The target is an EF-hand domain-containing protein.

Target sequence: MTTRYTAKIMPLNEAVIGTSVSGKAELIEDGDTLKIKIEATGTPPNMMHWSHFHGFPDGTKGRVPTKDADTNGDGVIDLPELYAVAGQTMVPFDNAPQDINIPHDNYPHSDENGNWKYEFEVPLGELKKKFKEKFGSEDLQLDTRTVLIHGVPESVELPDTVEGTVKGYGPHTTLPIGVGEIEKV

Starting minibinder: MPKTLDELLEEVKGNAYMQLAVEIFREFAKNGLLSMYGFEDEEEALEYLKEQYKKIKKFEARR

In silico complex, binder last:
């Protein structure tokens, strides 16, 4: 059984980071494997970028945020504002997505040209088991999720009101810079 | 002094951003998800949000 999903990654917070993230993601459920491939350009170079798919546990379709998502008017869409539209953090694009372990430093790094890539084959059965433990269903519902890329250099100034939602990691690590709605092909 | 996320939600009533943030953490706590975000328990999340609220109030007072 093979099911294919794709997402077009659109920029977020362009004015703050000074560049526009663009990219694509492909997710393929194939037997016991979820194959994930993500390619992005326009990322801040030479740094780690967190990335995950997000969503709503109840299956509500996550969306790309619009300007109206900036509820405190600071010119930046931060994590609370993102979660309301695109959904909460669910599965990380790291070296063990099936563990659903978010706060760590094992995400891919962009190169000197701002190109960022991720490719991994996830043990799907293990992922579904952990997903059920965390979110109440083993159904990933990938066509309701969103792909997120995060992170800006520490040199970027952020308003004092920009916050993350992850203990031990500041808004420079967590700020969303790219988002895409996952669609079934 | 709020001692729970529910009490904090009442205190931040009228501040759209803080209502949104507190509601999100309430859902995390209700569903056992706080550890995904590095928080040991509701008390730790509560303290994090209280600090966030202080920052928001300072920002709004300047503008």
């Amino acid at each position: 059984m093979t099911t294919r999903y794709t997402a077009k990654i659109m920029p977020l917070n362009e004015a703050v980071i000074g560049t526009s993230v663009s990219g694509k993601a492909e997710l393929i459920e194939d037997g016991d494997t979820l194959k994930i491939k993500i390619e992005a350009t326009g990322t801040p170079p030479n740094m780690m970028h967190w990335s995950h798919f997000h969503g709503f546990p109840d299956g509500t379709k996550g969306r790309v945020p619009t300007k109206d998502a900036d509820t405190n008017g600071d010119g930046v869409i931060d994590l609370p504002e993102l979660y309301a539209v695109a959904g909460q953090t669910m599965v990380p694009f790291d070296n063990a997505p099936q563990d659903i372990n978010i706060p760590h430093d094992n995400y891919p790094h962009s190169d000197e040209n701002g190109n960022w890539k991720y490719e991994f084959e996830v043990p799907l059965g293990e992922l579904k088991k952990k997903f059920k433990e965390k979110f109440g269903s083993e159904d990933l519902q990938l066509d309701t999720r969103t792909v997120l890329i995060h992170g800006v250099p520490e040199s970027v100034e952020l308003p004092d009101t920009v916050e993350g939602t992850v203990k031990g990691y500041g808004p420079h690590t967590t700020l969303p810079i790219g988002v895409g709605e996952i669609e079934k092909v | 002094m709020p001692k729970t996320l529910d009490e904090l939600l009442e205190e931040v009533k009228g501040n759209a951003y803080m209502q949104l943030a507190v509601e999100i953490f309430r859902e995390f706590a209700k569903n056992g998800l706080l550890s995904m975000y590095g928080f040991e328990d509701e008390e730790e999340a509560l303290e994090y949000l209280k600090e966030q609220y202080k920052k928001i109030k300072k920002f709004e007072a300047r503008r």

All structures and binding outcomes here are computational estimates, and none has been measured.

What happens on changing the binder's glutamine 52 to histidine, where the helix 4 glutamine rests against the target's Glu163?

Prediction: The substitution is predicted to be very helpful, and this becomes the working design. His52 hydrogen-bonds to Glu163 and the Thr161 backbone, while the binder's Tyr48 also gains a bond to Glu163. The ring probably anchors this target loop by combining packing with polar contacts.

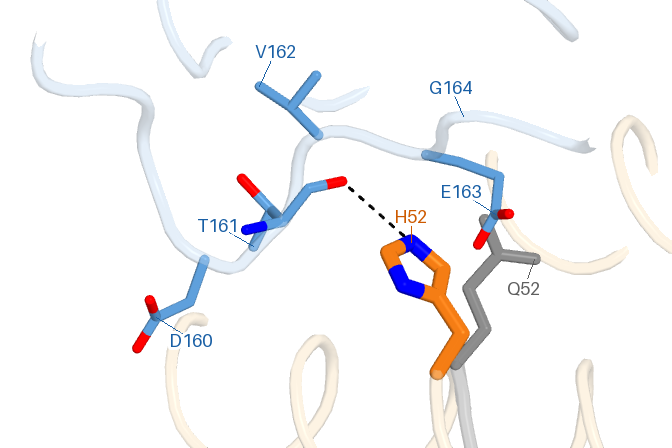
Glutamine 52 to histidine beside target Asp160 to Gly164, with the old side chain gray, the new orange and target residues blue. Throughout, dashed lines are the polar contacts of just the one model drawn; the description keeps to bonds found in a majority of the models.

What about tyrosine 37 to lysine with phenylalanine 39 to tyrosine? In helix 3, Tyr37 packs against target Tyr83 and Thr89 and bonds to the Thr89 and Lys167 backbones. The loop residue Phe39 covers target Thr165 to Lys167.

Prediction: This design is expected to be a far weaker binder and is dropped. No reliable bound arrangement emerges. Losing the Tyr37 ring may be responsible, but the pair cannot be separated.

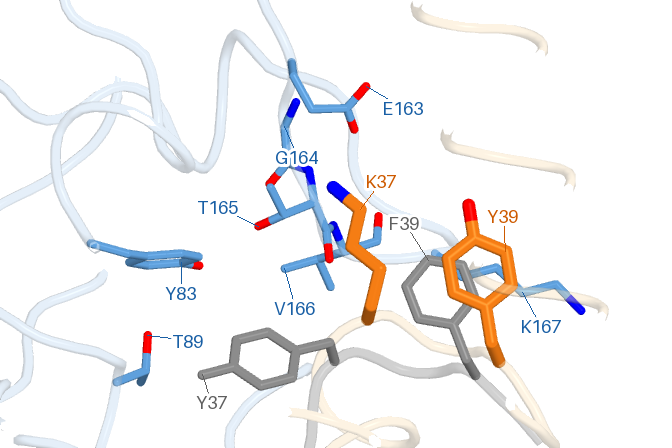
Tyrosine 37 to lysine and phenylalanine 39 to tyrosine, overlaid on the earlier pose near target Tyr83, Thr89 and Thr165 to Lys167.

How does helix 4 take histidine 52 to glutamine plus lysine 55 to glutamate? His52 bonds to target Thr161 and Glu163, while Lys55 only grazes Asp160 and Thr161.

Prediction: Together they are predicted to be very harmful, so neither stays. Gln52 bonds to the target's Gly164 backbone in place of histidine's two partners, and Glu55 brings negative charge near an acidic loop. Both could contribute.

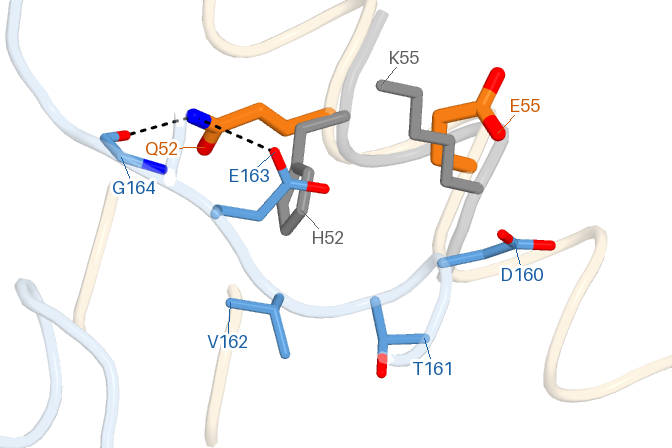
Histidine 52 to glutamine and lysine 55 to glutamate beside target Asp160 to Gly164.

What follows from methionine 36 to phenylalanine, where the helix 3 methionine meets target Ile102 and Phe135?

Prediction: A weaker binder is expected, and Met36 remains. The ring additionally reaches target Thr89, Met90 and Ile100, but the binder's Tyr48 loses Thr165. A rigid side chain may shift the fit where flexible methionine adapts.

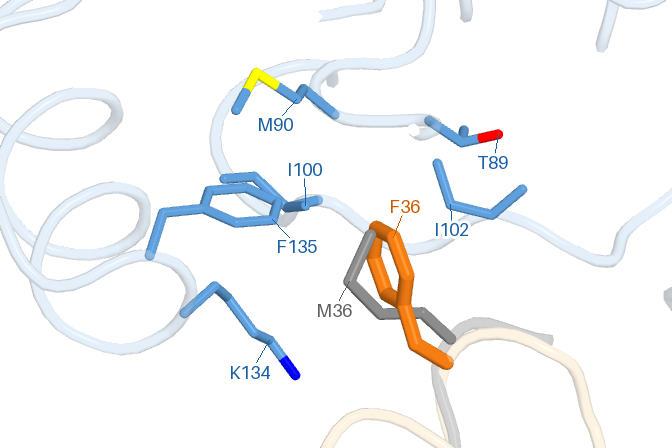
Methionine 36 to phenylalanine among target Met90, Ile100, Ile102 and Phe135.

And leucine 33 to aspartate, replacing a helix 3 side chain that lies against target Lys134 and Phe135?

Prediction: This is predicted to be harmful and is set aside. Asp33 forms a salt bridge with Lys134 but leaves Phe135, and the binder's Ile24, Phe28 and Tyr37 each lose a contact. The charge pair apparently cannot repay the lost packing.

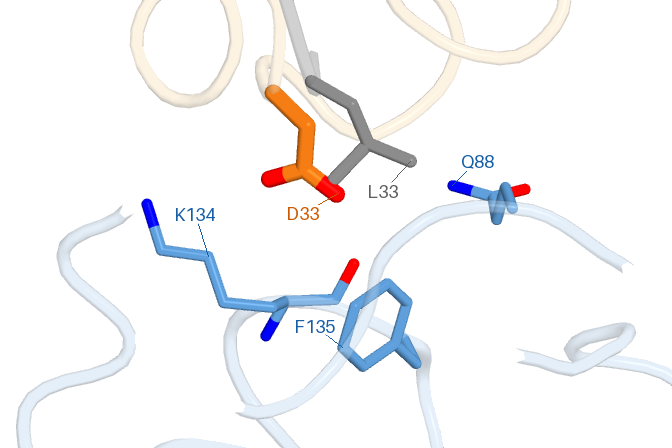
Leucine 33 to aspartate near target Gln88, Lys134 and Phe135.

What does alanine 21 to valine do in helix 2, where the alanine touches target Pro80?

Prediction: The design is expected to be a stronger binder and becomes the working design. Val21 has the same partner, and its extra methyl groups probably fit more snugly against the nonpolar proline ring.

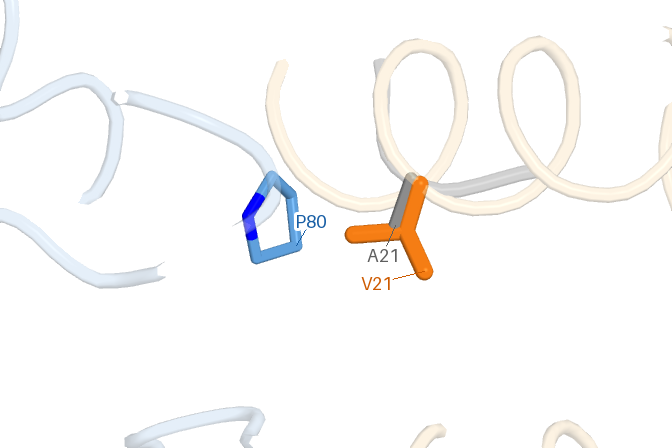
Alanine 21 to valine against target Pro80.

What of glutamate 27 to asparagine, at a helix 2 position with no consistent target contact?

Prediction: It is predicted to be harmless, without earning a place in the working design. Asn27 merely brushes target Gln88, probably too lightly to matter.

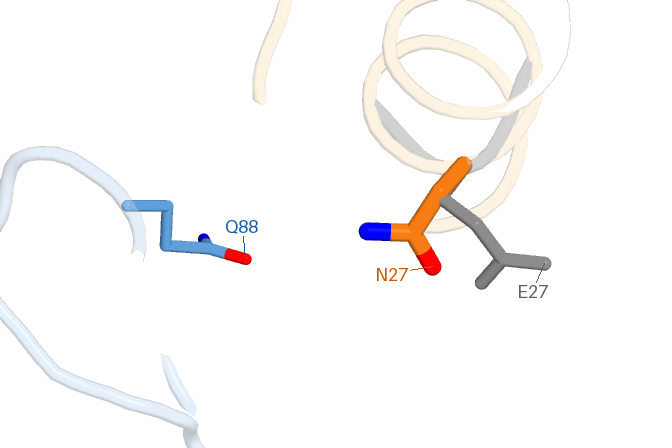
Glutamate 27 to asparagine near target Gln88.

How does lysine 55 to glutamate fare alone, given the lysine's faint contact with target Asp160 and Thr161?

Prediction: The expected result is a weaker binder, so Lys55 stays. Glu55 finds no lasting partner, and the binder's Tyr48 loses its bond to Glu163. Repulsion from the target's Asp160 and Glu163 is a plausible cause.

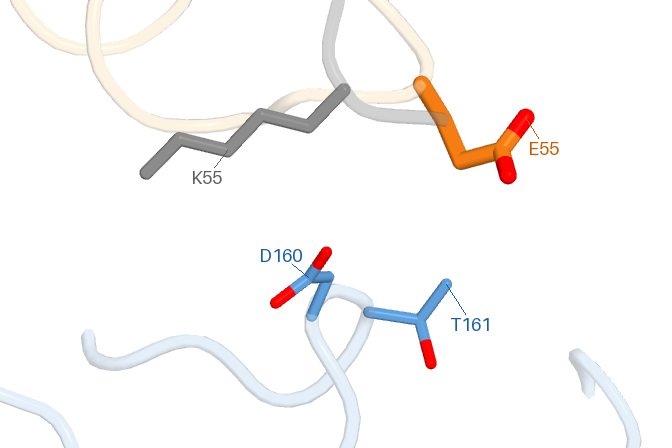
Lysine 55 to glutamate near target Asp160 and Thr161.

Suppose alanine 16 to threonine accompanies leucine 33 to tyrosine? Ala16, in helix 2, skims target Thr71, and Leu33 sits against Lys134 and Phe135.

Prediction: The pair is predicted to be neutral and is not kept. Thr16 packs against Thr71, and Tyr33 meets target Pro57, Gln88 and Phe135. The binder's Met36 loses Ile100 and Ile102, so gains and losses may cancel.

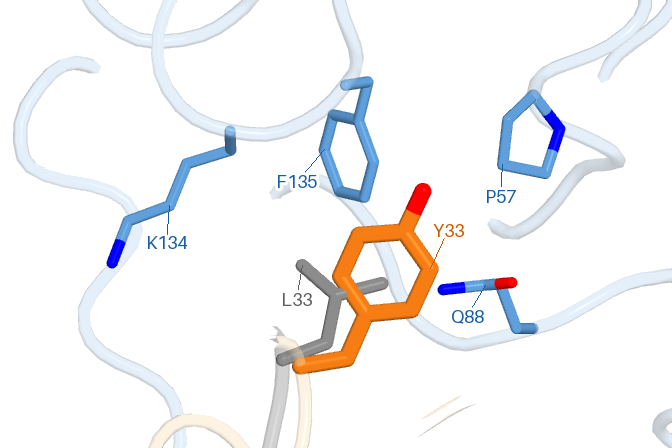
Leucine 33 to tyrosine among target Pro57, Gln88, Lys134 and Phe135.

What comes of leucine 20 to isoleucine, where the helix 2 leucine contacts target Pro80 and Glu81?

Prediction: Binding is expected to be about the same, and Leu20 stays. Ile20 trades Glu81 for target Thr71 while holding Pro80, which either nonpolar shape seems able to cover.

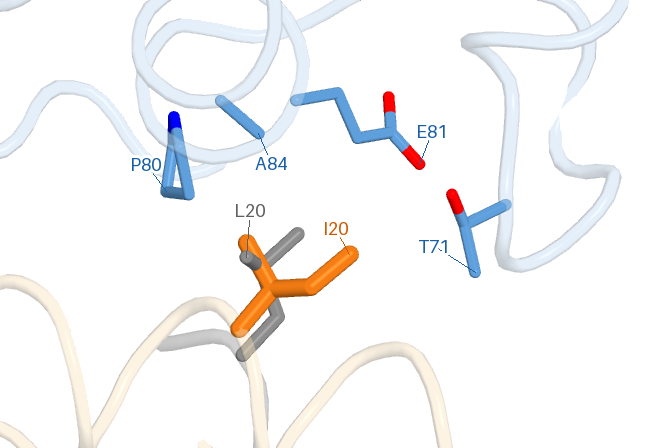
Leucine 20 to isoleucine near target Thr71, Pro80, Glu81 and Ala84.

What about methionine 36 to leucine with histidine 52 to asparagine? Met36 now touches target Met90, Ile100, Ile102, Lys134 and Phe135, and His52 bonds to Thr161 and Glu163.

Prediction: This combination is predicted to be harmful and is discarded. Leu36 loses Met90 and Lys134, and Asn52 retains only the Glu163 bond. Shorter reach at either position could explain it.

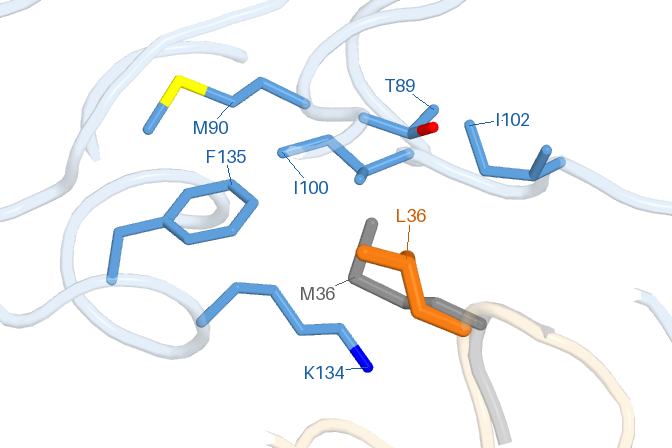
Methionine 36 to leucine among target Met90, Ile100, Ile102, Lys134 and Phe135.

What happens with tyrosine 37 to aspartate, where the tyrosine lies against target Tyr83 and Thr89 and bonds to the Thr89 and Lys167 backbones?

Prediction: A much weaker binder is expected, so Tyr37 is retained. The model cannot place this design on the target with confidence. As with the lysine-containing pair, a charged side chain probably cannot replace the ring's packing and the hydroxyl's bond.

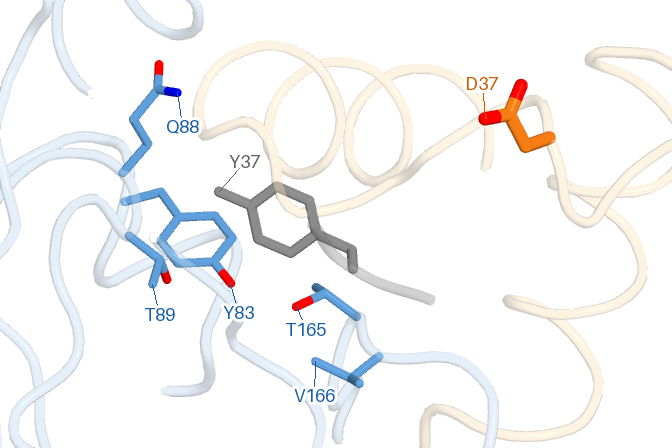
Tyrosine 37 to aspartate, overlaid on the earlier pose near target Tyr83, Gln88 and Thr89.

How does helix 2 respond to isoleucine 24 to glutamine and phenylalanine 28 to leucine? Ile24 contacts target Pro80 and Tyr83, and Phe28 contacts Tyr83 and Gln88.

Prediction: These substitutions are predicted to be harmless overall but are not adopted. Gln24 keeps both partners and bonds to the Pro80 backbone, perhaps compensating for Leu28, which scarcely reaches Gln88.

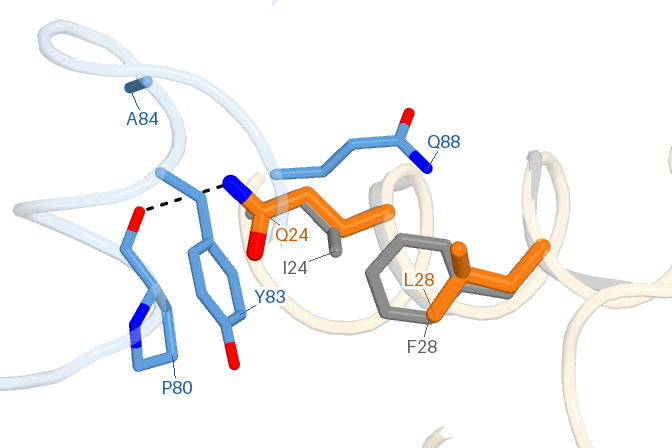
Isoleucine 24 to glutamine and phenylalanine 28 to leucine near target Pro80, Tyr83 and Gln88.

And serine 35 to valine, where the helix 3 serine lightly touches target Pro103 and Lys134?

Prediction: Little change in binding is expected, and Ser35 remains. Val35 touches the same residues just as lightly, suggesting a peripheral position.

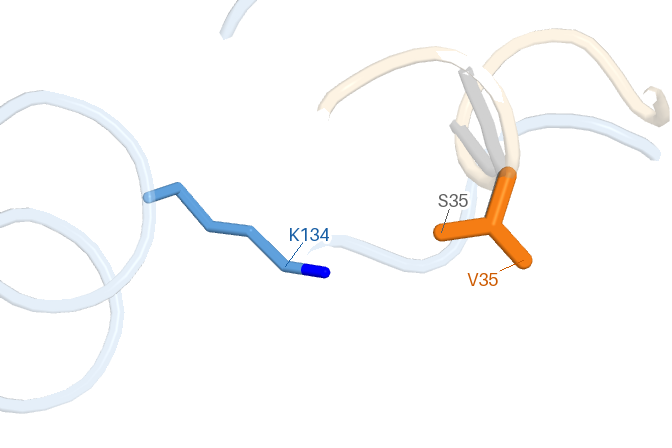
Serine 35 to valine near target Lys134.

What does leucine 33 to lysine do to the leucine's site against target Lys134 and Phe135?

Prediction: The substitution is predicted to be neutral, leaving the working design unchanged. Lys33 bonds to target Gln88 and still packs against Phe135. Leucine, tyrosine and lysine all reach that ring while aspartate does not, which may explain the pattern here.

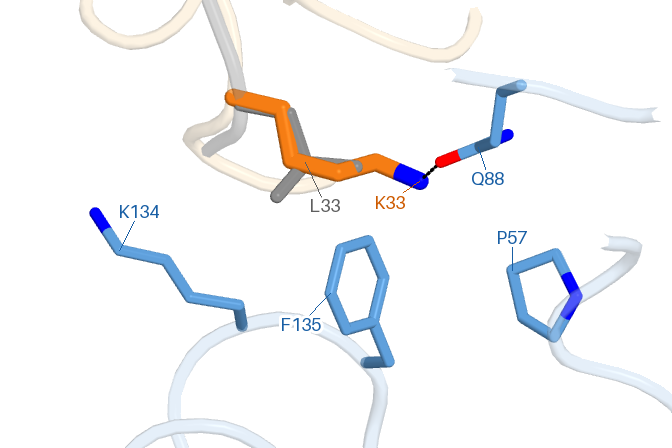
Leucine 33 to lysine near target Gln88, Lys134 and Phe135.

What follows from tyrosine 48 to histidine with lysine 55 to asparagine? In helix 4, Tyr48 packs against and bonds to target Glu163, while Lys55 grazes Asp160 and Thr161.

Prediction: This design is expected to be a stronger binder, and both substitutions are kept. His48 preserves the Glu163 contacts, and Asn55 packs against Asp160 and bonds to its backbone. The binder's His52 loses its Glu163 bond but gains contact with Val162. The loop may be held more closely, though neither substitution can be credited alone.

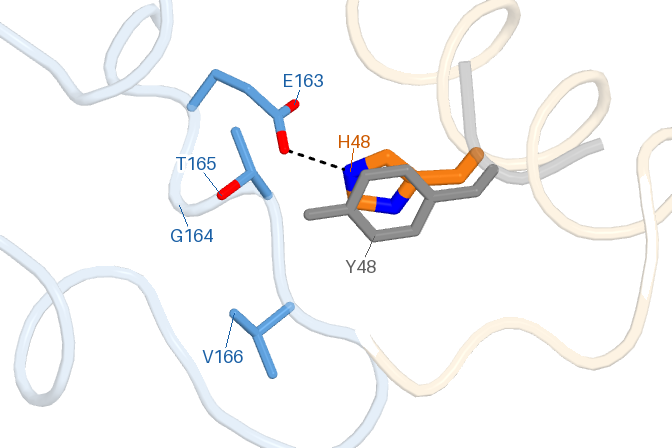
Tyrosine 48 to histidine beside target Glu163 to Val166.

The best design overall carries Val21, His48, His52 and Asn55. It is expected to be a much stronger binder than the start, and its interface is modelled with confidence.

Final minibinder: MPKTLDELLEEVKGNAYMQLVVEIFREFAKNGLLSMYGFEDEEEALEHLKEHYKNIKKFEARR

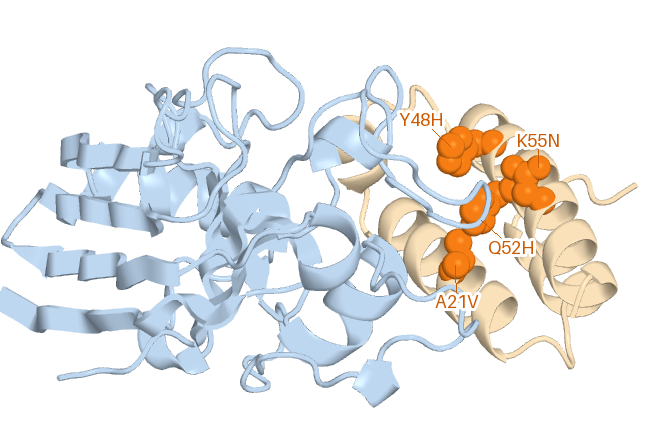
The final complex, with the target pale blue, the binder pale orange and side chains that differ from the start as orange spheres.

What does this target want from a binder?

The predictions favor tyrosine at binder position 37, against target Tyr83 and Thr89, and flexible methionine at 36, beside Ile102 and Phe135. Position 33 suits a side chain long enough to reach Phe135. Target Pro80 favors valine over alanine at binder position 21 and accepts leucine or isoleucine at 20. Along the target's acidic Asp160 to Glu163 loop, the predictions favor hydrogen-bonding side chains: histidine at 52 above all, then histidine at 48 paired with asparagine at 55.

The binder's Tyr17 and Phe39 also make extensive modelled contacts, though neither is tested alone, while positions 27 and 35 appear tolerant. The predictions argue against charged replacements for Tyr37, phenylalanine at 36, aspartate at 33 and glutamate at 55.